# Side-chain chemistry in a minibinder interface

The target was a putative cytoplasmic protein from Gammaproteobacteria.

Target sequence: MSIQLKRIYDPVADNDGRRVLVDGMWPRGVKKADAALDDWYKSVAPSSDLRRWFGHDRDRWKKFCDCYRAELDASDNDDLVALREIVADQDVTLLFAARDTECNHAVVLKSWLEGAHERSAAHR

Starting minibinder sequence: SQREKILEVMHDLAEAISDERLEELYNFIYAAEEAEEFKRIWREMKRILREKYGIEVKLKEPQ

Co-folded model of the target and the binder:
């Protein structure tokens, strides 16, 4: 099982596996019919307060990562539970709208999911 | 279309403001299938923008 990252605006590829949107807001200008989306897990996104503070400012990236990981660690929302189950079962592409492909929340989420998966496997 | 113009403006405003209720309403309005549902949500979003943020949106209702 693998987790890929892709902008929702990039072309659909055969190896995308399950395509899941992880933004809190529906992407600007994307028609639902064109999205080829399997799931939308909007509640896994960073809080509105954290997003406002970060503002896609790369100087704030390191602290953003720490804060978002803390939000994920404290969260038990249904979307996050479902996403962890899907990632354990199949190949997934996390879709996001941010223009900065290196410093966005989906990067942090991928890393967090990979850590949670490895911890669960180790406890078996 | 006027609907699409409203959705683009509301996306940009909700994103810039990062208000949880506005983001929720944006997600609802994008999904609204019926004209009256769309208009009800639109009016509520405009009310919040005016009352909480002092922003007047001058887009006309669709239809």
């Amino acid at each position: 099982m693998s987790i890929q990252l892709k902008r929702i605006y990039d072309p659909v590829a055969d190896n995308d596996g399950r395509r899941v949107l992880v933004d809190g807001m529906w992407p600007r200008g994307v028609k639902k019919a064109d999205a080829a989306l399997d799931d939308w897990y909007k509640s896994v996104a960073p809080s509105s307060d954290l997003r406002r503070w970060f503002g896609h400012d790369r100087d704030r990236w390191k602290k953003f990562c720490d804060c978002y990981r803390a939000e994920l660690d404290a969260s038990d929302n249904d979307d996050l539970v479902a996403l962890r189950e899907i990632v354990a079962d199949q190949d997934v592409t996390l879709l996001f709208a941010a223009r900065d492909t290196e410093c966005n929340h989906a990067v942090v989420l991928k890393s967090w999911l990979e850590g949670a998966h490895e911890r669960s496997a180790a406890h078996r | 279309s006027q609907r699409e113009k409203i959705l683009e403006v509301m996306h940009d405003l909700a994103e810039a403001i990062s208000d949880e209720r506005l983001e929720e309403l944006y997600n609802f309005i994008y999904a609204a299938e019926e004209a009256e549902e769309f208009k009800r949500i639109w009016r509520e979003m405009k009310r919040i923008l005016r009352e909480k943020y002092g922003i007047e949106v001058k887009l006309k209702e669709p239809q």

Every structure here was computed, and every outcome is a prediction drawn from those structures, not a measurement.

## Helix 1 near target M25 and R51

The first mutant, E15H, was predicted to be neutral. In helix 1 of the binder, E15 had rested against target M25. Histidine kept that contact and also reached target R51, adding hydrogen bonds that included one through the backbone. Binder S18 gained a hydrogen bond to R51 as well, while binder A14 lost touch with M25. The new contacts brought no clear net gain, so the starting design remained the baseline, the best design so far and the parent of the next mutant.

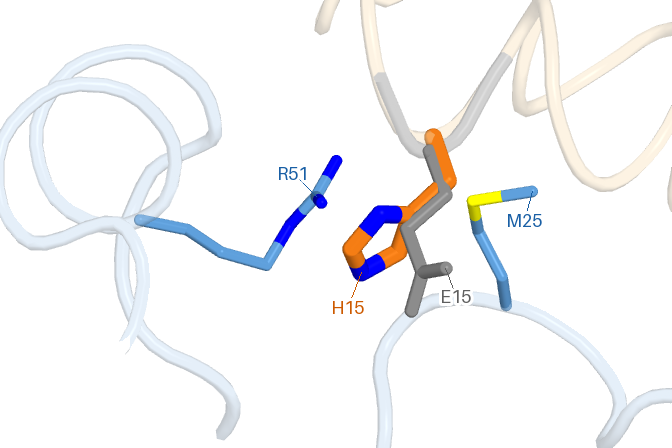
E15H beside target M25 and R51, with the old side chain in gray, the new one in orange and target residues in blue. In every panel, a dashed line is a polar contact in that particular model; the text counts only contacts that most of the models share.

## The loop and helices 2 and 3

D19Y+N27Y was predicted to be strongly deleterious. Binder D19, in the loop after helix 1, had only grazed target R52. N27, in helix 2, had hydrogen-bonded to the backbone of target G24 and W26 while lying against target W40. The mutant could not be placed on the target with confidence, so its contacts were unknown. A bulky tyrosine probably could not reproduce the bonds of a compact amide, although D19Y may also have contributed.

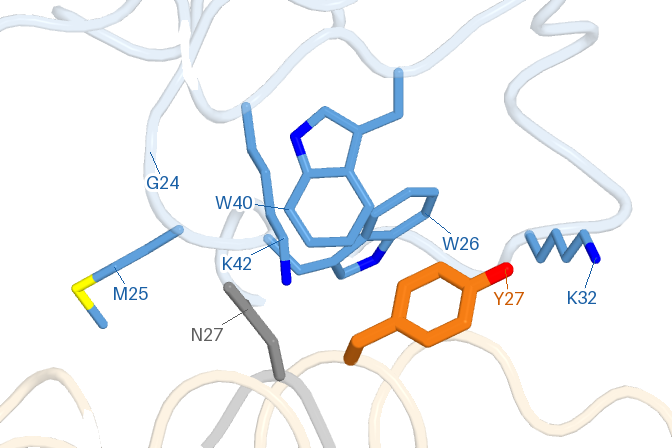
N27Y among target residues including G24, W26 and W40.

For R50K, the prediction was neutral, and the baseline stood. This binder position lay in helix 3, where neither arginine nor lysine made a lasting contact with the target. An exchange that preserves charge away from the interface would be expected to matter little.

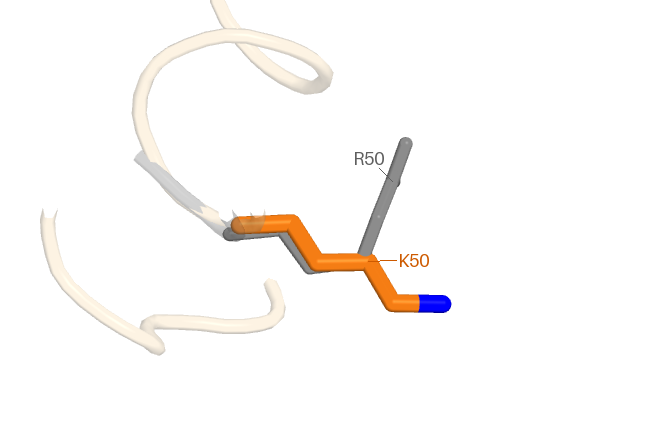
R50K, with no target residue near enough to be drawn.

Y26G+N27I was predicted to be strongly deleterious. Binder Y26 had lain against target M25 and W26 and hydrogen-bonded to the W26 backbone, next to the bonds made by binder N27. Glycine removed the ring and its hydroxyl, and isoleucine offered no polar group in place of the amide. No reliable bound arrangement emerged. The loss of neighbouring anchors was a plausible cause, perhaps compounded by glycine's tendency to loosen a helix.

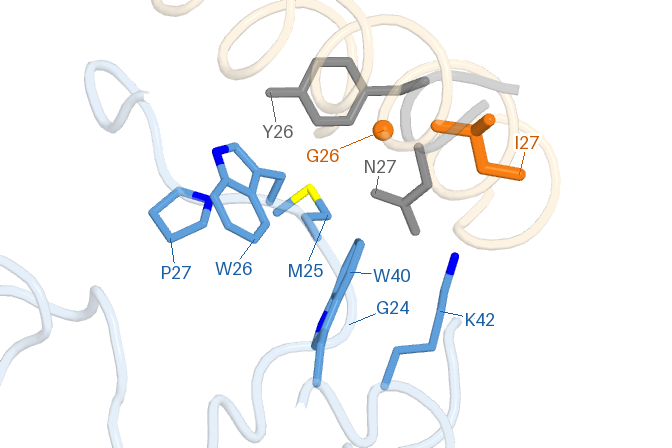
Y26G+N27I near target G24, M25, W26 and W40.

## Helix 1 and the adjoining loop

The prediction for H11W was deleterious. Like the histidine it replaced in helix 1, tryptophan sat against target M25 and R28. It also formed a hydrogen bond to the backbone of target W26, but binder Y26 lost its own bond to that backbone. The larger ring may have displaced an interaction that was already well placed, which shows why a new bond has to be weighed against changes around it.

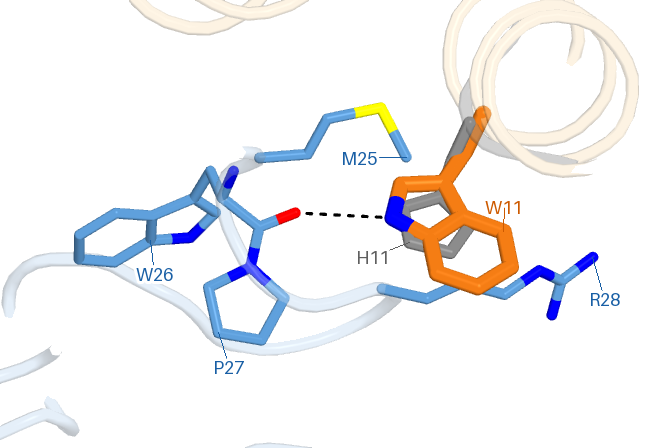
H11W beside target M25, W26, P27 and R28.

E15L+E20Q was also predicted to be deleterious. Leucine kept the contact with target M25 and added one with target R51, while glutamine, in helix 2, gave up the faint touch of E20 on target S48. Binder S18 gained a hydrogen bond to R51 but lost its backbone hydrogen bond with target R52, and binder A14 left M25. This rearrangement around the loop may have been costly, but it could not be assigned to either edit.

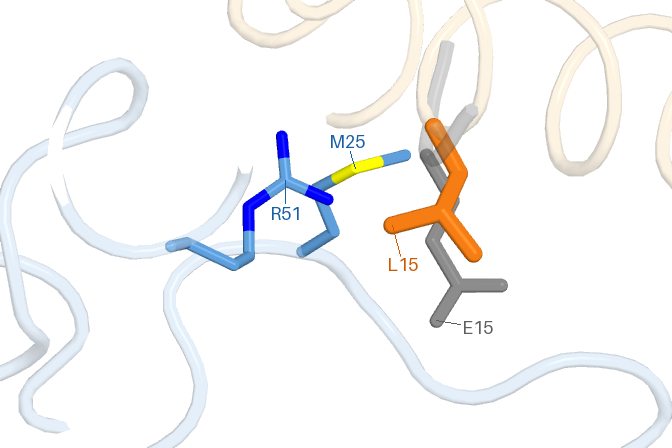
E15L beside target M25 and R51.

S18A was predicted to be beneficial and became the baseline. The loop serine had nestled against target S48 and R52, with a backbone hydrogen bond to R52. Alanine stayed against both residues without that bond, so the contacts did not explain the gain. One possibility is that a small nonpolar side chain fitted here without the cost of stripping water from a hydroxyl.

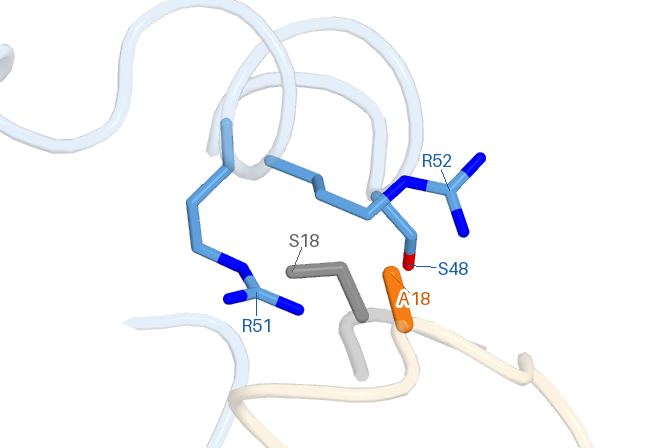
S18A next to target S48, R51 and R52.

## Along the target loop around W26 and R28

On the new baseline, D12Y+A31Q was predicted to be deleterious. Binder D12, in helix 1, had formed a salt bridge with target R28, whereas tyrosine found no stable partner. In helix 2, A31 had made no regular contact, and glutamine only brushed target K32 and W40. Trading a charge pair for such marginal contacts was a likely reason, though the edits were not tested separately.

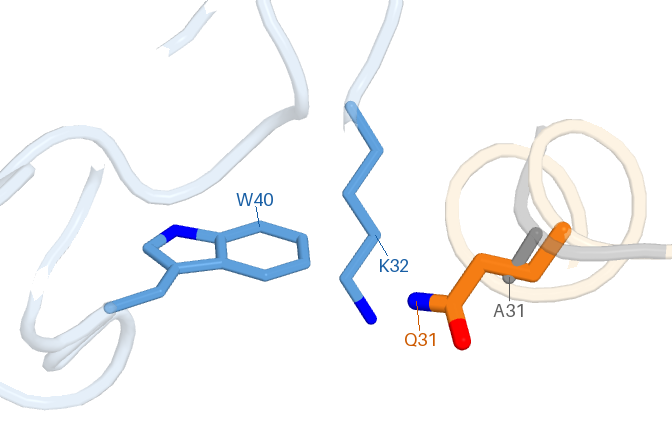
A31Q near target K32 and W40.

A strongly deleterious effect was predicted for N27L+Y30M. Leucine still touched target W40 but lacked the asparagine's bonds to the backbone of target G24 and W26. In the baseline, binder Y30 had leaned on target W26 and hydrogen-bonded to it and to the backbone of target V30 and K31. Methionine kept only the packing, and binder Y26 also lost its bond to the target backbone. Nonpolar contact alone appeared insufficient for this face of helix 2, probably because a target loop exposes backbone groups that need polar partners.

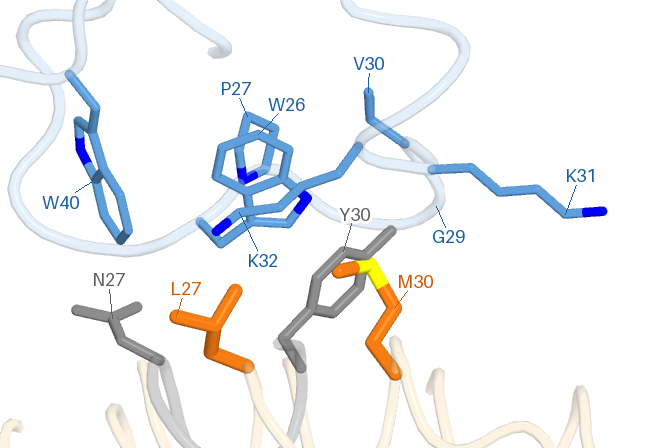
N27L+Y30M with target residues including W26, V30, K31 and W40.

D12E was predicted to be deleterious. The edit preserved the negative charge and lengthened the side chain by a methylene group, yet the salt bridge with target R28 gave way to a glancing contact. Binder H11 gained a hydrogen bond to R28, which evidently did not compensate. The charge pair seemed to depend on the shorter reach of aspartate.

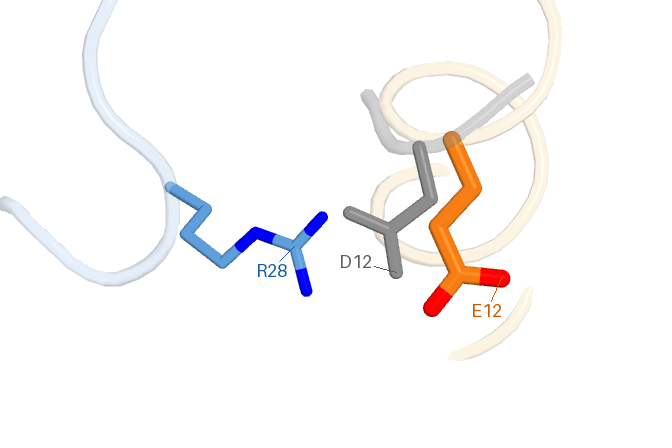
D12E beside target R28.

E8L+Y30H was predicted to be beneficial, and both edits joined S18A in the baseline. In helix 1, leucine gave up the salt bridge from E8 to target R28 but stayed against that residue, whose long side chain offers some nonpolar surface. Histidine retained the tyrosine's packing and hydrogen bond with target W26 and its bond to the backbone of target V30, losing the one to K31. Unlike methionine, it was both aromatic and polar. That could explain why it was tolerated, but the contacts did not account for the gain or show which edit supplied it.

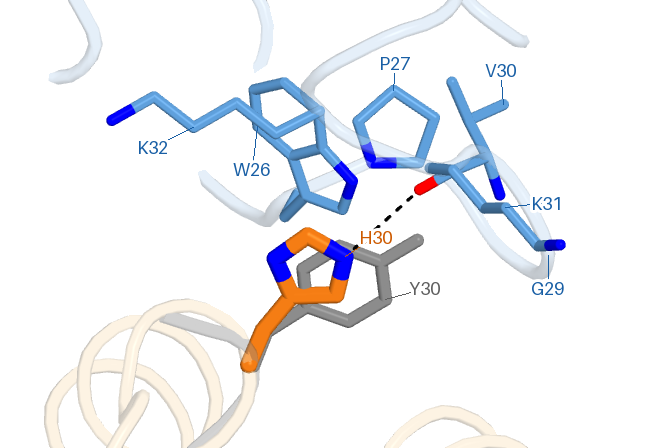
Y30H among target residues including W26, V30, K31 and K32.

N27W was predicted to be strongly deleterious. Tryptophan maintained contact with target W40, but the bonds to the backbone of target G24 and W26 disappeared, and binder H11 came away from target M25. Earlier replacements of N27 had all come with a second edit, so this mutant isolated the position. Tyrosine, isoleucine, leucine and tryptophan all accompanied large setbacks, suggesting that the site needed the size and bonding geometry of the small amide.

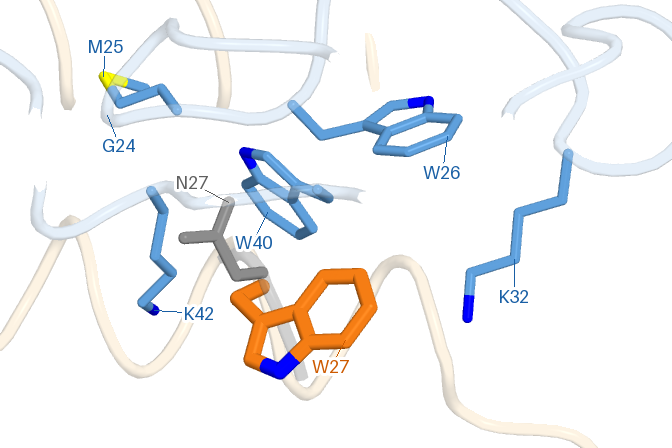
N27W near target G24, M25, W26 and W40.

## From target R28 to the patch around R51

For H11Y+I17N, the prediction was strongly deleterious. Tyrosine kept the contacts with target M25 and R28 and extended to target P27. At the end of helix 1, I17 had made a backbone hydrogen bond with target R52, which asparagine scarcely reached, and binder A18 lost contact with target S48. A side chain can influence a backbone bond by holding the chain in position, and isoleucine may have done so. A larger ring at position 11 had already been unfavorable, however, so either edit could have been responsible.

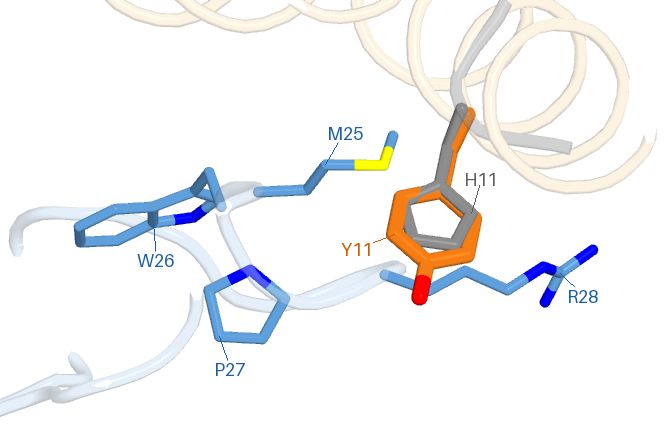
H11Y beside target M25, W26, P27 and R28.

E23T was predicted to be deleterious. From helix 2, binder E23 had touched target M25, hydrogen-bonded to target S48 and formed a salt bridge with target R51. The shorter, uncharged threonine kept only the M25 contact. Binder I17 also lost its backbone bond with target R52, and binder A18 parted from S48. The glutamate therefore seemed to help hold the neighbouring binder loop against the target.

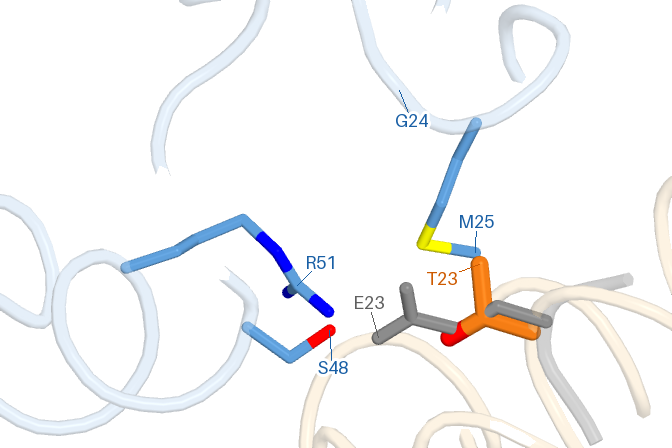
E23T with target G24, M25, S48 and R51.

E15Y+I29L was predicted to be beneficial, and both edits were carried forward. In the baseline, binder E15 had contacted target M25 and made a backbone hydrogen bond with target R51. Tyrosine preserved these interactions, settled against R51 and hydrogen-bonded to target H56. Binder H30 also gained contact with target K32. Neither isoleucine nor leucine at position 29 of helix 2 consistently touched the target, making tyrosine the likelier contributor, although an indirect effect of I29L remained possible. Histidine and leucine at position 15 had also reached R51 without benefit, so the longer reach to H56 may have mattered.

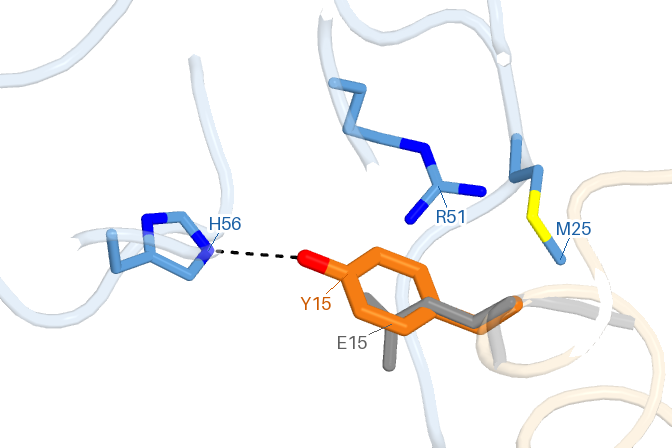
E15Y beside target M25, R51 and H56.

L8G+Y15E was predicted to be deleterious and was not kept. Glycine left only a trace of the leucine's contact with target R28. The restored glutamate touched target M25 but lacked the tyrosine's interactions with target R51 and H56. Contacts between binder A18 and target S48, and between binder H30 and target K32, also vanished. The result was consistent with a useful role for Y15, although glycine in helix 1 could have carried its own cost.

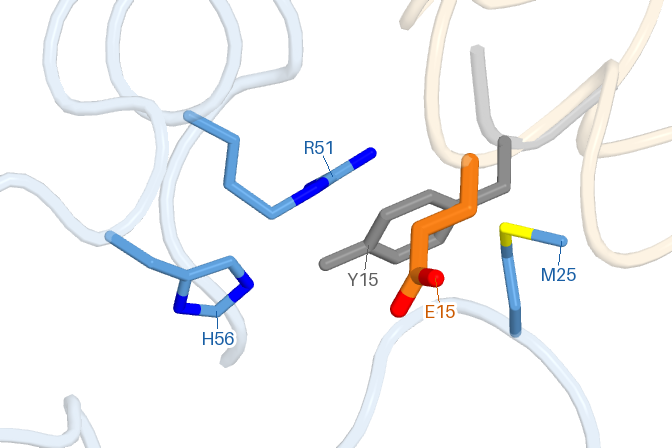
Y15E beside target M25, R51 and H56.

## The whole interface

The best design overall carried E8L+E15Y+S18A+I29L+Y30H. Together, these edits were predicted to be strongly beneficial relative to the start, and the interface was modelled with confidence.

Final sequence: SQREKILLVMHDLAYAIADERLEELYNFLHAAEEAEEFKRIWREMKRILREKYGIEVKLKEPQ

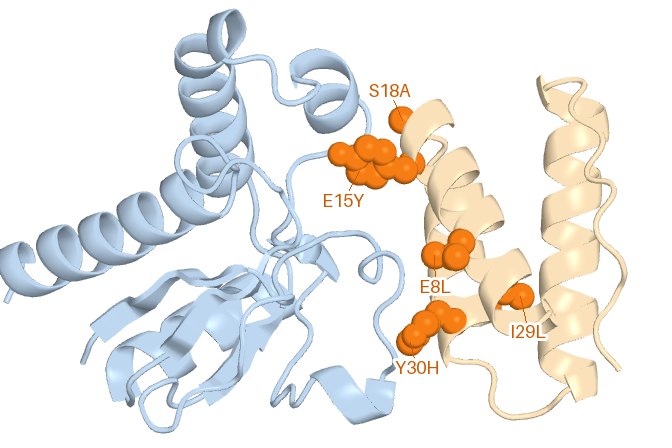
The final complex, with the target in pale blue, the binder in pale orange and the side chains that differ from the start as orange spheres.

The predictions favored a binder whose helix 2 combined packing with hydrogen bonds to the target's loop backbone. Asparagine at binder position 27, bonding to target G24 and W26, was the clearest preference. Beside it, the favored side chains were rings able to form hydrogen bonds: tyrosine at 26 and histidine at 30, where tyrosine made similar contacts.

Around target R28, the predictions favored aspartate at binder position 12 and histidine at 11, with leucine accepted at 8. Binder E4 added a salt bridge to target K31 in the final model. Toward target S48, R51, R52 and H56, the preferred set was glutamate at 23 for its charge and reach, tyrosine at 15 for its ring and hydroxyl, a small alanine at 18, and isoleucine at 17 with its backbone bond intact.

The changes to avoid, according to these predictions, were nonpolar or bulky replacements for binder N27, larger rings at 11, a longer or uncharged side chain at 12, and a short, uncharged one at 23. Glycine at 8 or 26 and methionine at 30 were also suspect, though each was seen only alongside another edit. Extra contact was generally not favored when it came at the expense of an existing hydrogen bond to the target's backbone.